Mutating a nanobody against a NIPSNAP domain protein

The target was a NIPSNAP domain-containing protein from Actinomycetota, possibly a single domain of it: MATVQLRRYELVPDELDAFVAWFPRIVPVREKYGFRVLFAYLDREQNQFVWAVAHDGDFEAALEVYNASPERAAVFADQPKRVAEMHLSYVEPLVG

The starting binder was a 126-residue nanobody: QVQLQESGGGLVQAGGSLRLSCAASGGTSRISSMAWFRQAPGKAREFAAGIFLIDGITDYEDSVKGRFTISRDNAKNTMYLQMNSLKPEDTAVYYCAATTSLRWSTKNPAGGYDYWGKGTQVTVSS

Numbering runs sequentially along each chain, with no antibody scheme. All structures and binding effects below came from computer prediction, and none was measured at the bench.

The site centred on the target's strand residues A84 to Y90, along with Q5 and R7 on another strand, K81 in a loop, and L63, N67 and R72 in helices. The nanobody's CDR3, from L102 to T106, ran alongside target A84 to L88, pairing backbone to backbone. From CDR2, F52, I54 and I57 covered target M86 and L88, while D55 and D59 formed salt bridges with target R7 and K81, respectively. Each variant was built on the current lead, initially this starting design, and compared with it.

1. Computationally, the binder carrying W104F bound far less favorably than the current lead. In CDR3, W104 had rested against target M86 and hydrogen bonded with it through the backbone. With phenylalanine, the binder could not be placed reliably. The backbone groups were still available, so the likely problem was losing the larger indole ring, which offers a flexible methionine a broad surface to lie against.

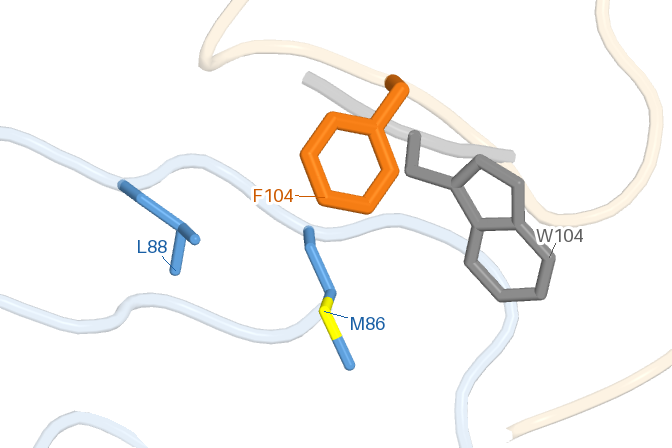
Binder mutation W104F beside target M86 and L88, with the old side chain gray, the new one orange and target residues blue. The close-ups each come from a single predicted structure, whose polar contacts are dashed; the text follows the consensus of the predictions, so the two can differ.

2. Following D55I and L102Y, the complex showed severely impaired predicted binding. Binder D55 had paired with target R7, and binder L102 had made backbone hydrogen bonds with target L88 while leaning on L88 and Y90. No trustworthy binding geometry emerged. Isoleucine cannot balance an arginine's charge, and tyrosine may have been a poor fit in the leucine's place, but either could have been responsible.

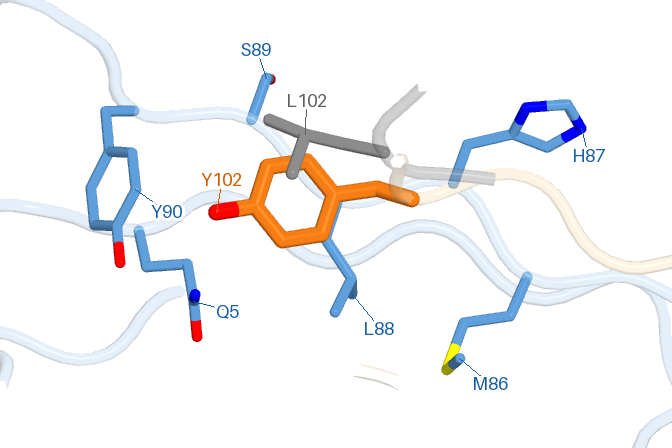
Binder L102Y with target Q5 and M86 through Y90.

3. The variant with D59Y and S105K was predicted to be much less able to bind. Binder D59 had formed a salt bridge with target K81, and S105 had hydrogen bonded to target E85. A lysine next to that glutamate looks attractive on paper, yet the model found no convincing complex. The lost acid and the longer side chain at 105 were both plausible causes.

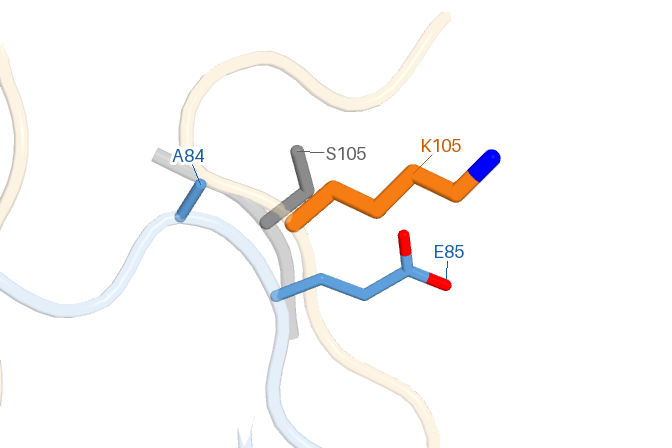
Binder S105K near target A84 and E85.

4. If tested, T106G should come out ahead of the current lead, according to the model. Binder T106 had touched target A84 and hydrogen bonded to its backbone, whereas glycine only grazed target K81. Elsewhere, binder R103 settled against target E85, the S105 backbone gained a hydrogen bond to target K81, and I57 left target M86. Glycine's flexibility may have let the neighboring residues seat better, outweighing the lost contacts. T106G was carried forward.

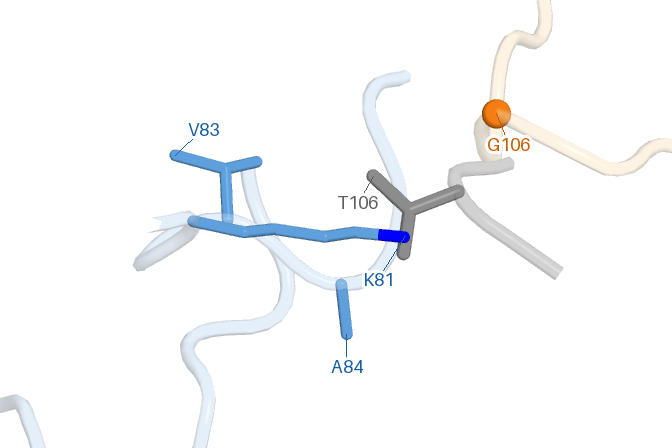
Binder T106G with target K81, V83 and A84.

5. Adding I54P was expected to make binding about the same. In CDR2, proline kept both the backbone hydrogen bond to target N67 and the contact with target L88, suggesting that a compact nonpolar ring could do the isoleucine's job. Binder I57 regained target M86 and W104 reached target E85, while the newly acquired R103 and S105 contacts disappeared. The lead stayed as it was.

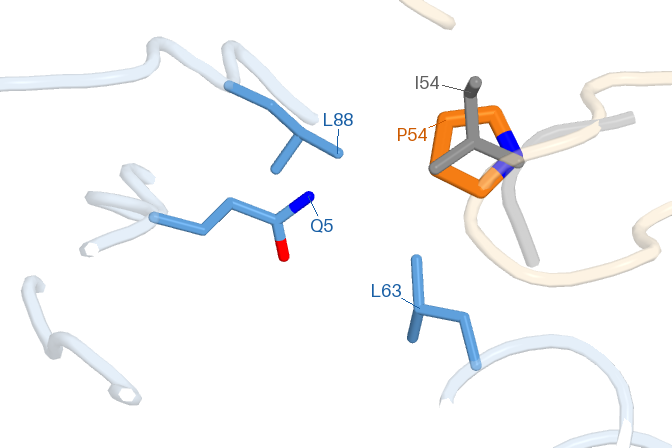
Binder I54P among target Q5, L63 and L88.

6. The next model carried S105T, which appeared to impair binding severely. Binder S105 had sat against target E85, with its backbone bonded to target K81, and the threonine version had no dependable docked arrangement. Threonine keeps the hydroxyl and adds just a methyl group, so I would infer that this position had little room or needed a backbone shape that branching disfavors.

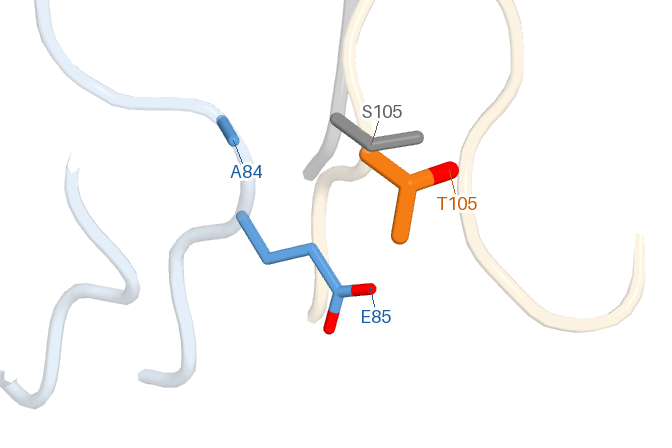
Binder S105T next to target A84 and E85.

7. Computationally, the binder carrying I54P and G112S bound comparably to the current lead. Proline again preserved the contacts with target N67 and L88, and the surrounding contacts shifted as they had in variant 5. Binder position 112, in CDR3, had no lasting contact with the target as either glycine or serine. The serine made no evident difference here, and this pair was not kept.

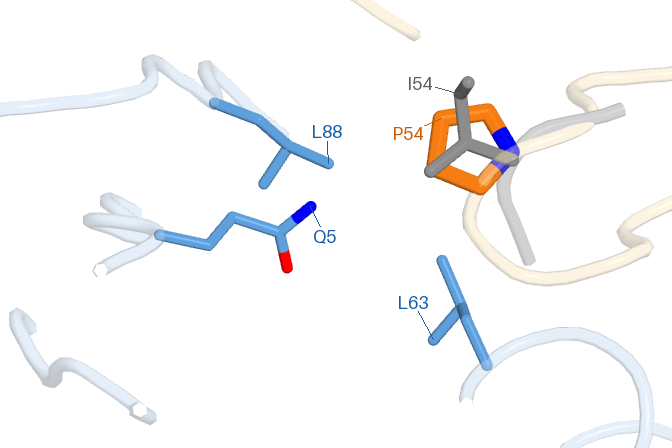
Binder I54P shown with target Q5, L63 and L88.

8. Following S105H, predicted binding was greatly impaired. Histidine still lay against target E85, but the backbone hydrogen bond to target K81 was gone, and binder R103 lost its contact with E85. Together with the threonine result, this suggested that a larger side chain at 105 disturbed the way this stretch of CDR3 sat on the target.

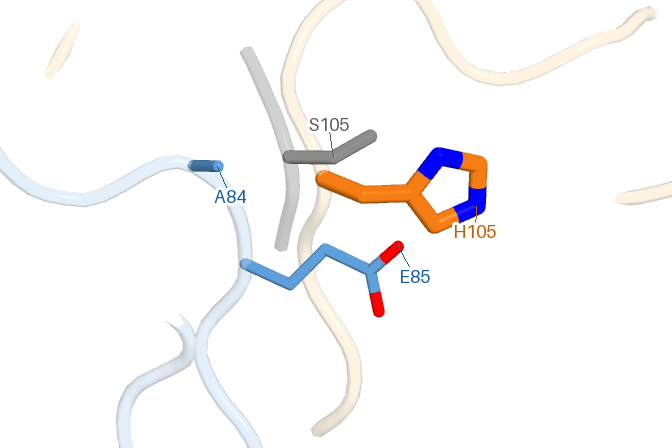
Binder S105H alongside target A84 and E85.

9. The R103F and S105N variant was predicted to leave the binder far less able to bind. Binder R103 had lain across target E85 and H87, with a salt bridge to E85 in this comparison, and S105 had engaged target K81 and E85. The model could not settle on a credible complex. Phenylalanine removed the positive charge, but the enlargement at 105 might have sufficed, given the earlier results.

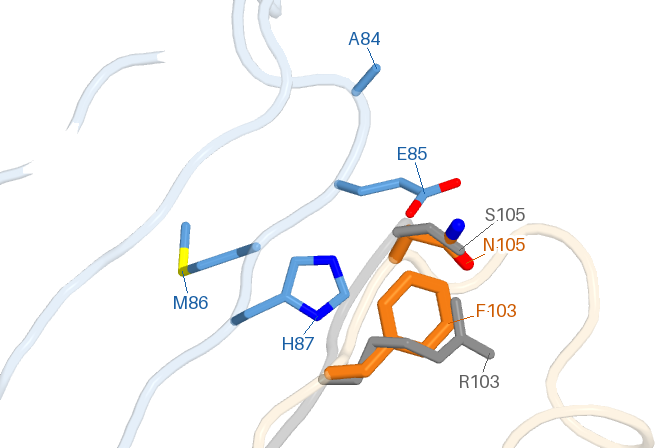
Binder R103F and S105N with target A84, E85, M86 and H87.

10. If D55N and L102M were tested together, the prediction put them far behind the current lead. Binder D55 had held target R7 by a salt bridge and target R72 through its backbone, while L102 had met target L88 and Y90. The variant's placement was too uncertain to read contacts from. Asparagine keeps aspartate's shape but drops its charge, and methionine is longer and floppier than leucine, so these seemingly mild swaps could each have mattered.

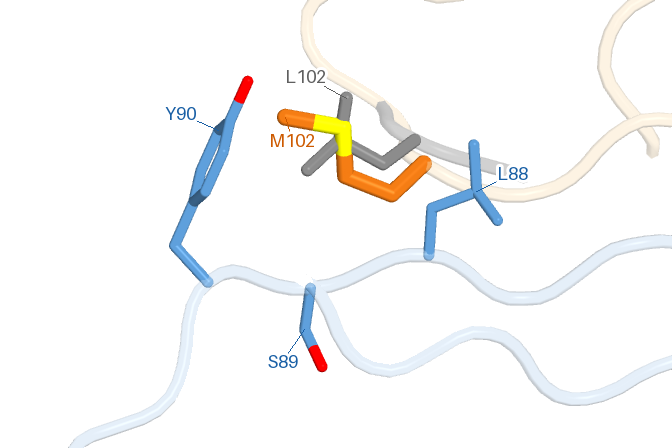
Binder L102M near target L88, S89 and Y90.

11. Adding G56A and G112S was predicted to make binding tighter. In CDR2, G56 had only brushed target N67, and alanine's methyl group now nestled against it. Binder S112 still made no steady contact. Alanine was the likelier contributor, by filling a small gap or stiffening the loop, though it was never tried alone. Both mutations joined T106G in the current lead.

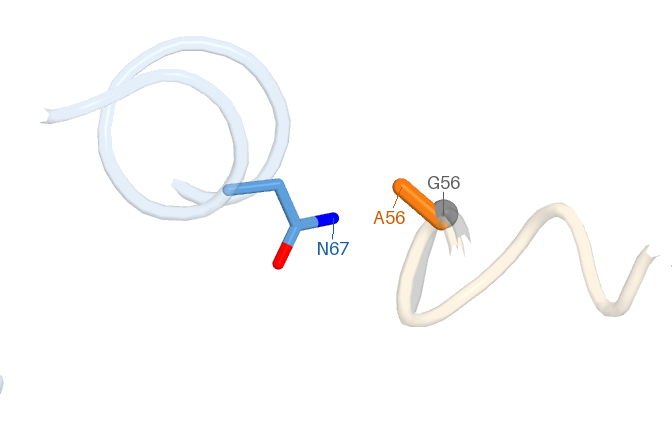
Binder G56A beside target N67.

12. I54P was modeled on this new lead, where it appeared to leave binding essentially unaffected. The contacts with target N67 and L88 survived once more. Binder D55, N74 and W104 picked up contacts with target M86, E64 and E85, respectively, while S105 lost its hydrogen bond to target K81. The added contacts brought no net predicted gain, so isoleucine stayed.

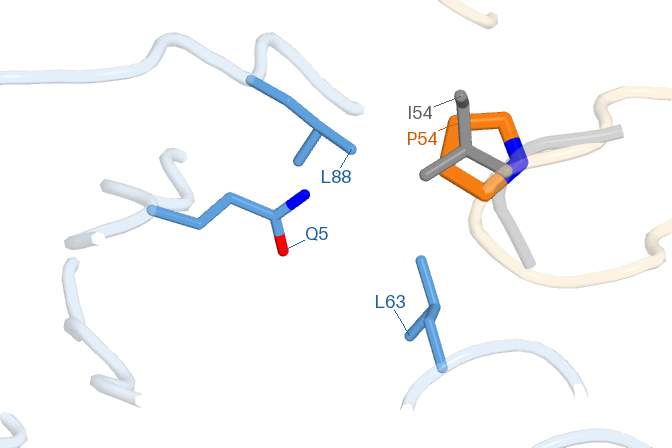
Binder I54P and the nearby target residues Q5, L63 and L88.

13. Computationally, the binder carrying L102M and G106P bound much less favorably than the current lead. Methionine reproduced leucine's contacts with target L88 and Y90, and proline lightly touched target K81 and A84, where glycine now had no steady partner. However, binder A56 came off target N67 and S105 lost its bond to target K81. A rigid proline may have undone the freedom glycine provided, although methionine could not be cleared.

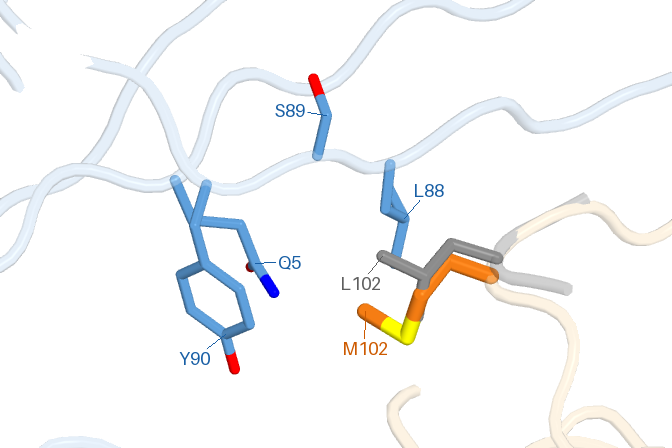
Binder L102M with target Q5, L88, S89 and Y90.

14. Following G111S, the complex showed practically unchanged predicted binding. Neither residue at this CDR3 position made a persistent contact with the target. A small polar side chain seemed to be tolerated but had nothing to grip, and the mutation was not retained.

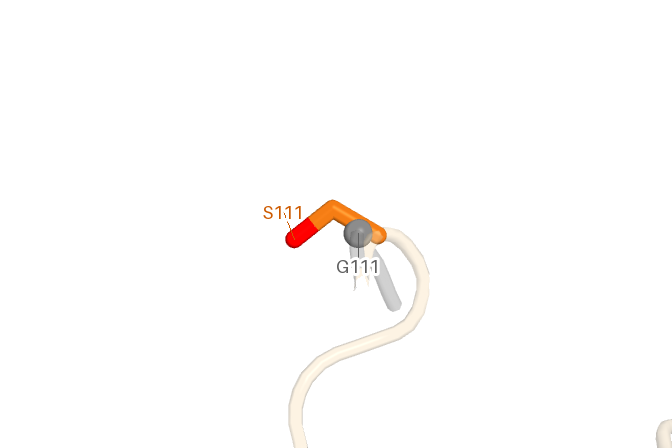
Binder G111S, with no target residue close enough to be drawn.

15. The L102T variant was predicted to be less able to bind. Threonine kept the backbone pairing with target L88 and added a hydrogen bond to target H87, but gave up leucine's nonpolar contact with L88 and Y90. CDR2 also shifted: binder I54 bonded to target Q5 instead of N67, D55 traded target R72 for N67 and L88, and A56 lost N67. The new polar contacts apparently did not make up for leucine's hydrophobic fit.

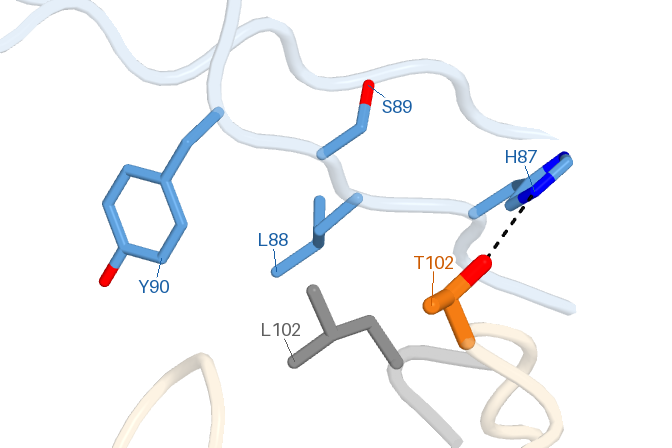
Binder L102T with target H87, L88, S89 and Y90.

16. If tested, F52Y with L102D would be expected to fall behind the current lead. Binder Y52 kept phenylalanine's contact with target L88, reached target M86 and hydrogen bonded to the L88 backbone. Binder D102 formed a salt bridge with target R8 and a hydrogen bond to target H87, abandoning L88 and Y90. Binder I54 moved toward target Q5, S89 and Y90, and CDR2 lost its links to target N67 and R72. The resemblance to variant 15 pointed toward the missing leucine, but tyrosine's own effect remained unknown.

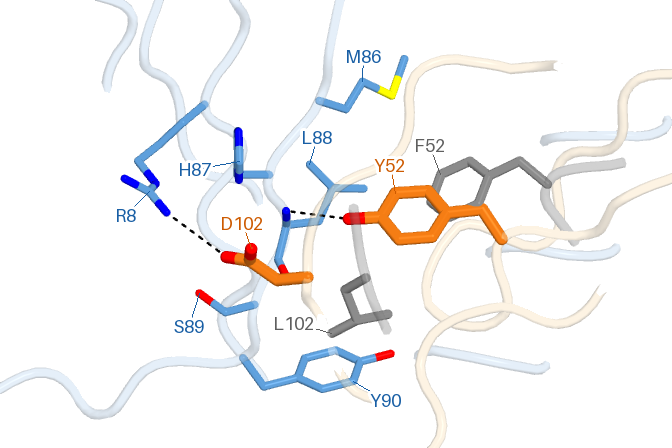
Binder L102D and F52Y with target R8 and M86 through Y90.

17. Adding R103N and S112K made little difference to predicted binding. Asparagine gave up arginine's contact with target E85 but stayed against target H87 and hydrogen bonded to it, while binder K112 found no steady partner. Binder W104 gained contacts with target V83 and E85, and S105 lost its bond to target K81. Neither that bond nor a positive charge at 103 therefore seemed indispensable. The lead was unchanged.

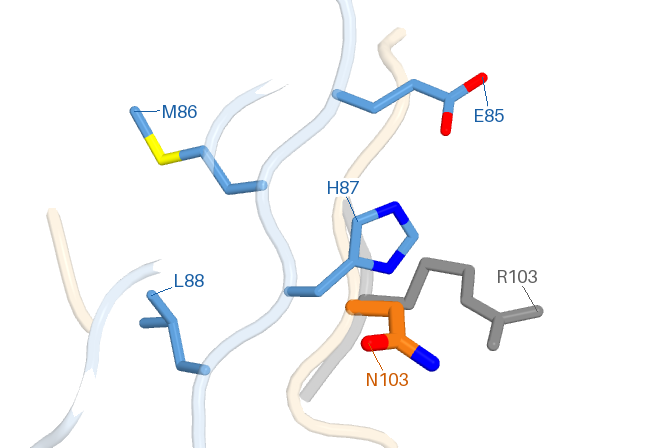
Binder R103N with target E85, M86, H87 and L88.

18. Modeled together, D55Y and R103H appeared to impair binding greatly. Binder Y55 kept the backbone hydrogen bond to target R72 and lay against target F76 and M86, but the salt bridge to target R7 was gone. Binder H103 stayed on target H87 and hydrogen bonded to target E85. Elsewhere, I54 gained target L63 and S105 lost its bond to target K81. Since position 103 had accepted asparagine, I would suspect the lost acid at 55, though this pair could not establish that.

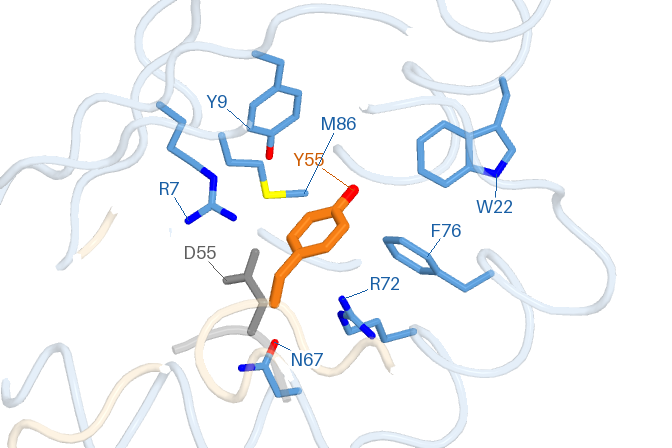
Binder D55Y with surrounding target residues, including R7, R72, F76 and M86.

The best design overall was variant 11, which carried G56A, T106G and G112S. It was predicted to bind better than the starting nanobody, with a confidently modeled interface.

Its sequence was: QVQLQESGGGLVQAGGSLRLSCAASGGTSRISSMAWFRQAPGKAREFAAGIFLIDAITDYEDSVKGRFTISRDNAKNTMYLQMNSLKPEDTAVYYCAATTSLRWSGKNPAGSYDYWGKGTQVTVSS

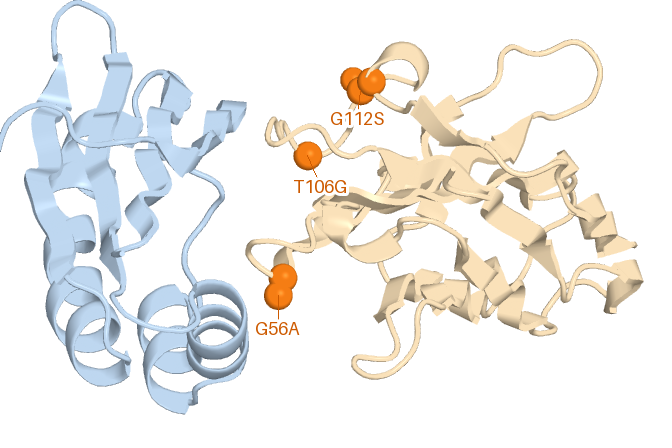
The whole final complex, with the target pale blue, the binder pale orange and side chains that differ from the start as orange spheres.

For this target, the predictions favored a CDR3 that paired its backbone with target M86 and L88 and backed that up with nonpolar side chains: tryptophan at binder 104 against M86, and leucine at 102 against L88 and Y90. They favored serine at 105 beside target E85 and a flexible glycine at 106. Position 103, against target H87, accepted arginine or asparagine, while the small changes at 111 and 112 had no evident effect of their own.

In CDR2, the favored arrangement had F52 and either isoleucine or proline at 54 covering target L88, with alanine at 56 against target N67. Aspartate at 55 opposite target R7 looked worth keeping, since every variant without it fared far worse, although each carried a second mutation. The predictions argued against shrinking the ring at 104, enlarging 105, or trading the hydrophobic contact at 102 for polar bonds.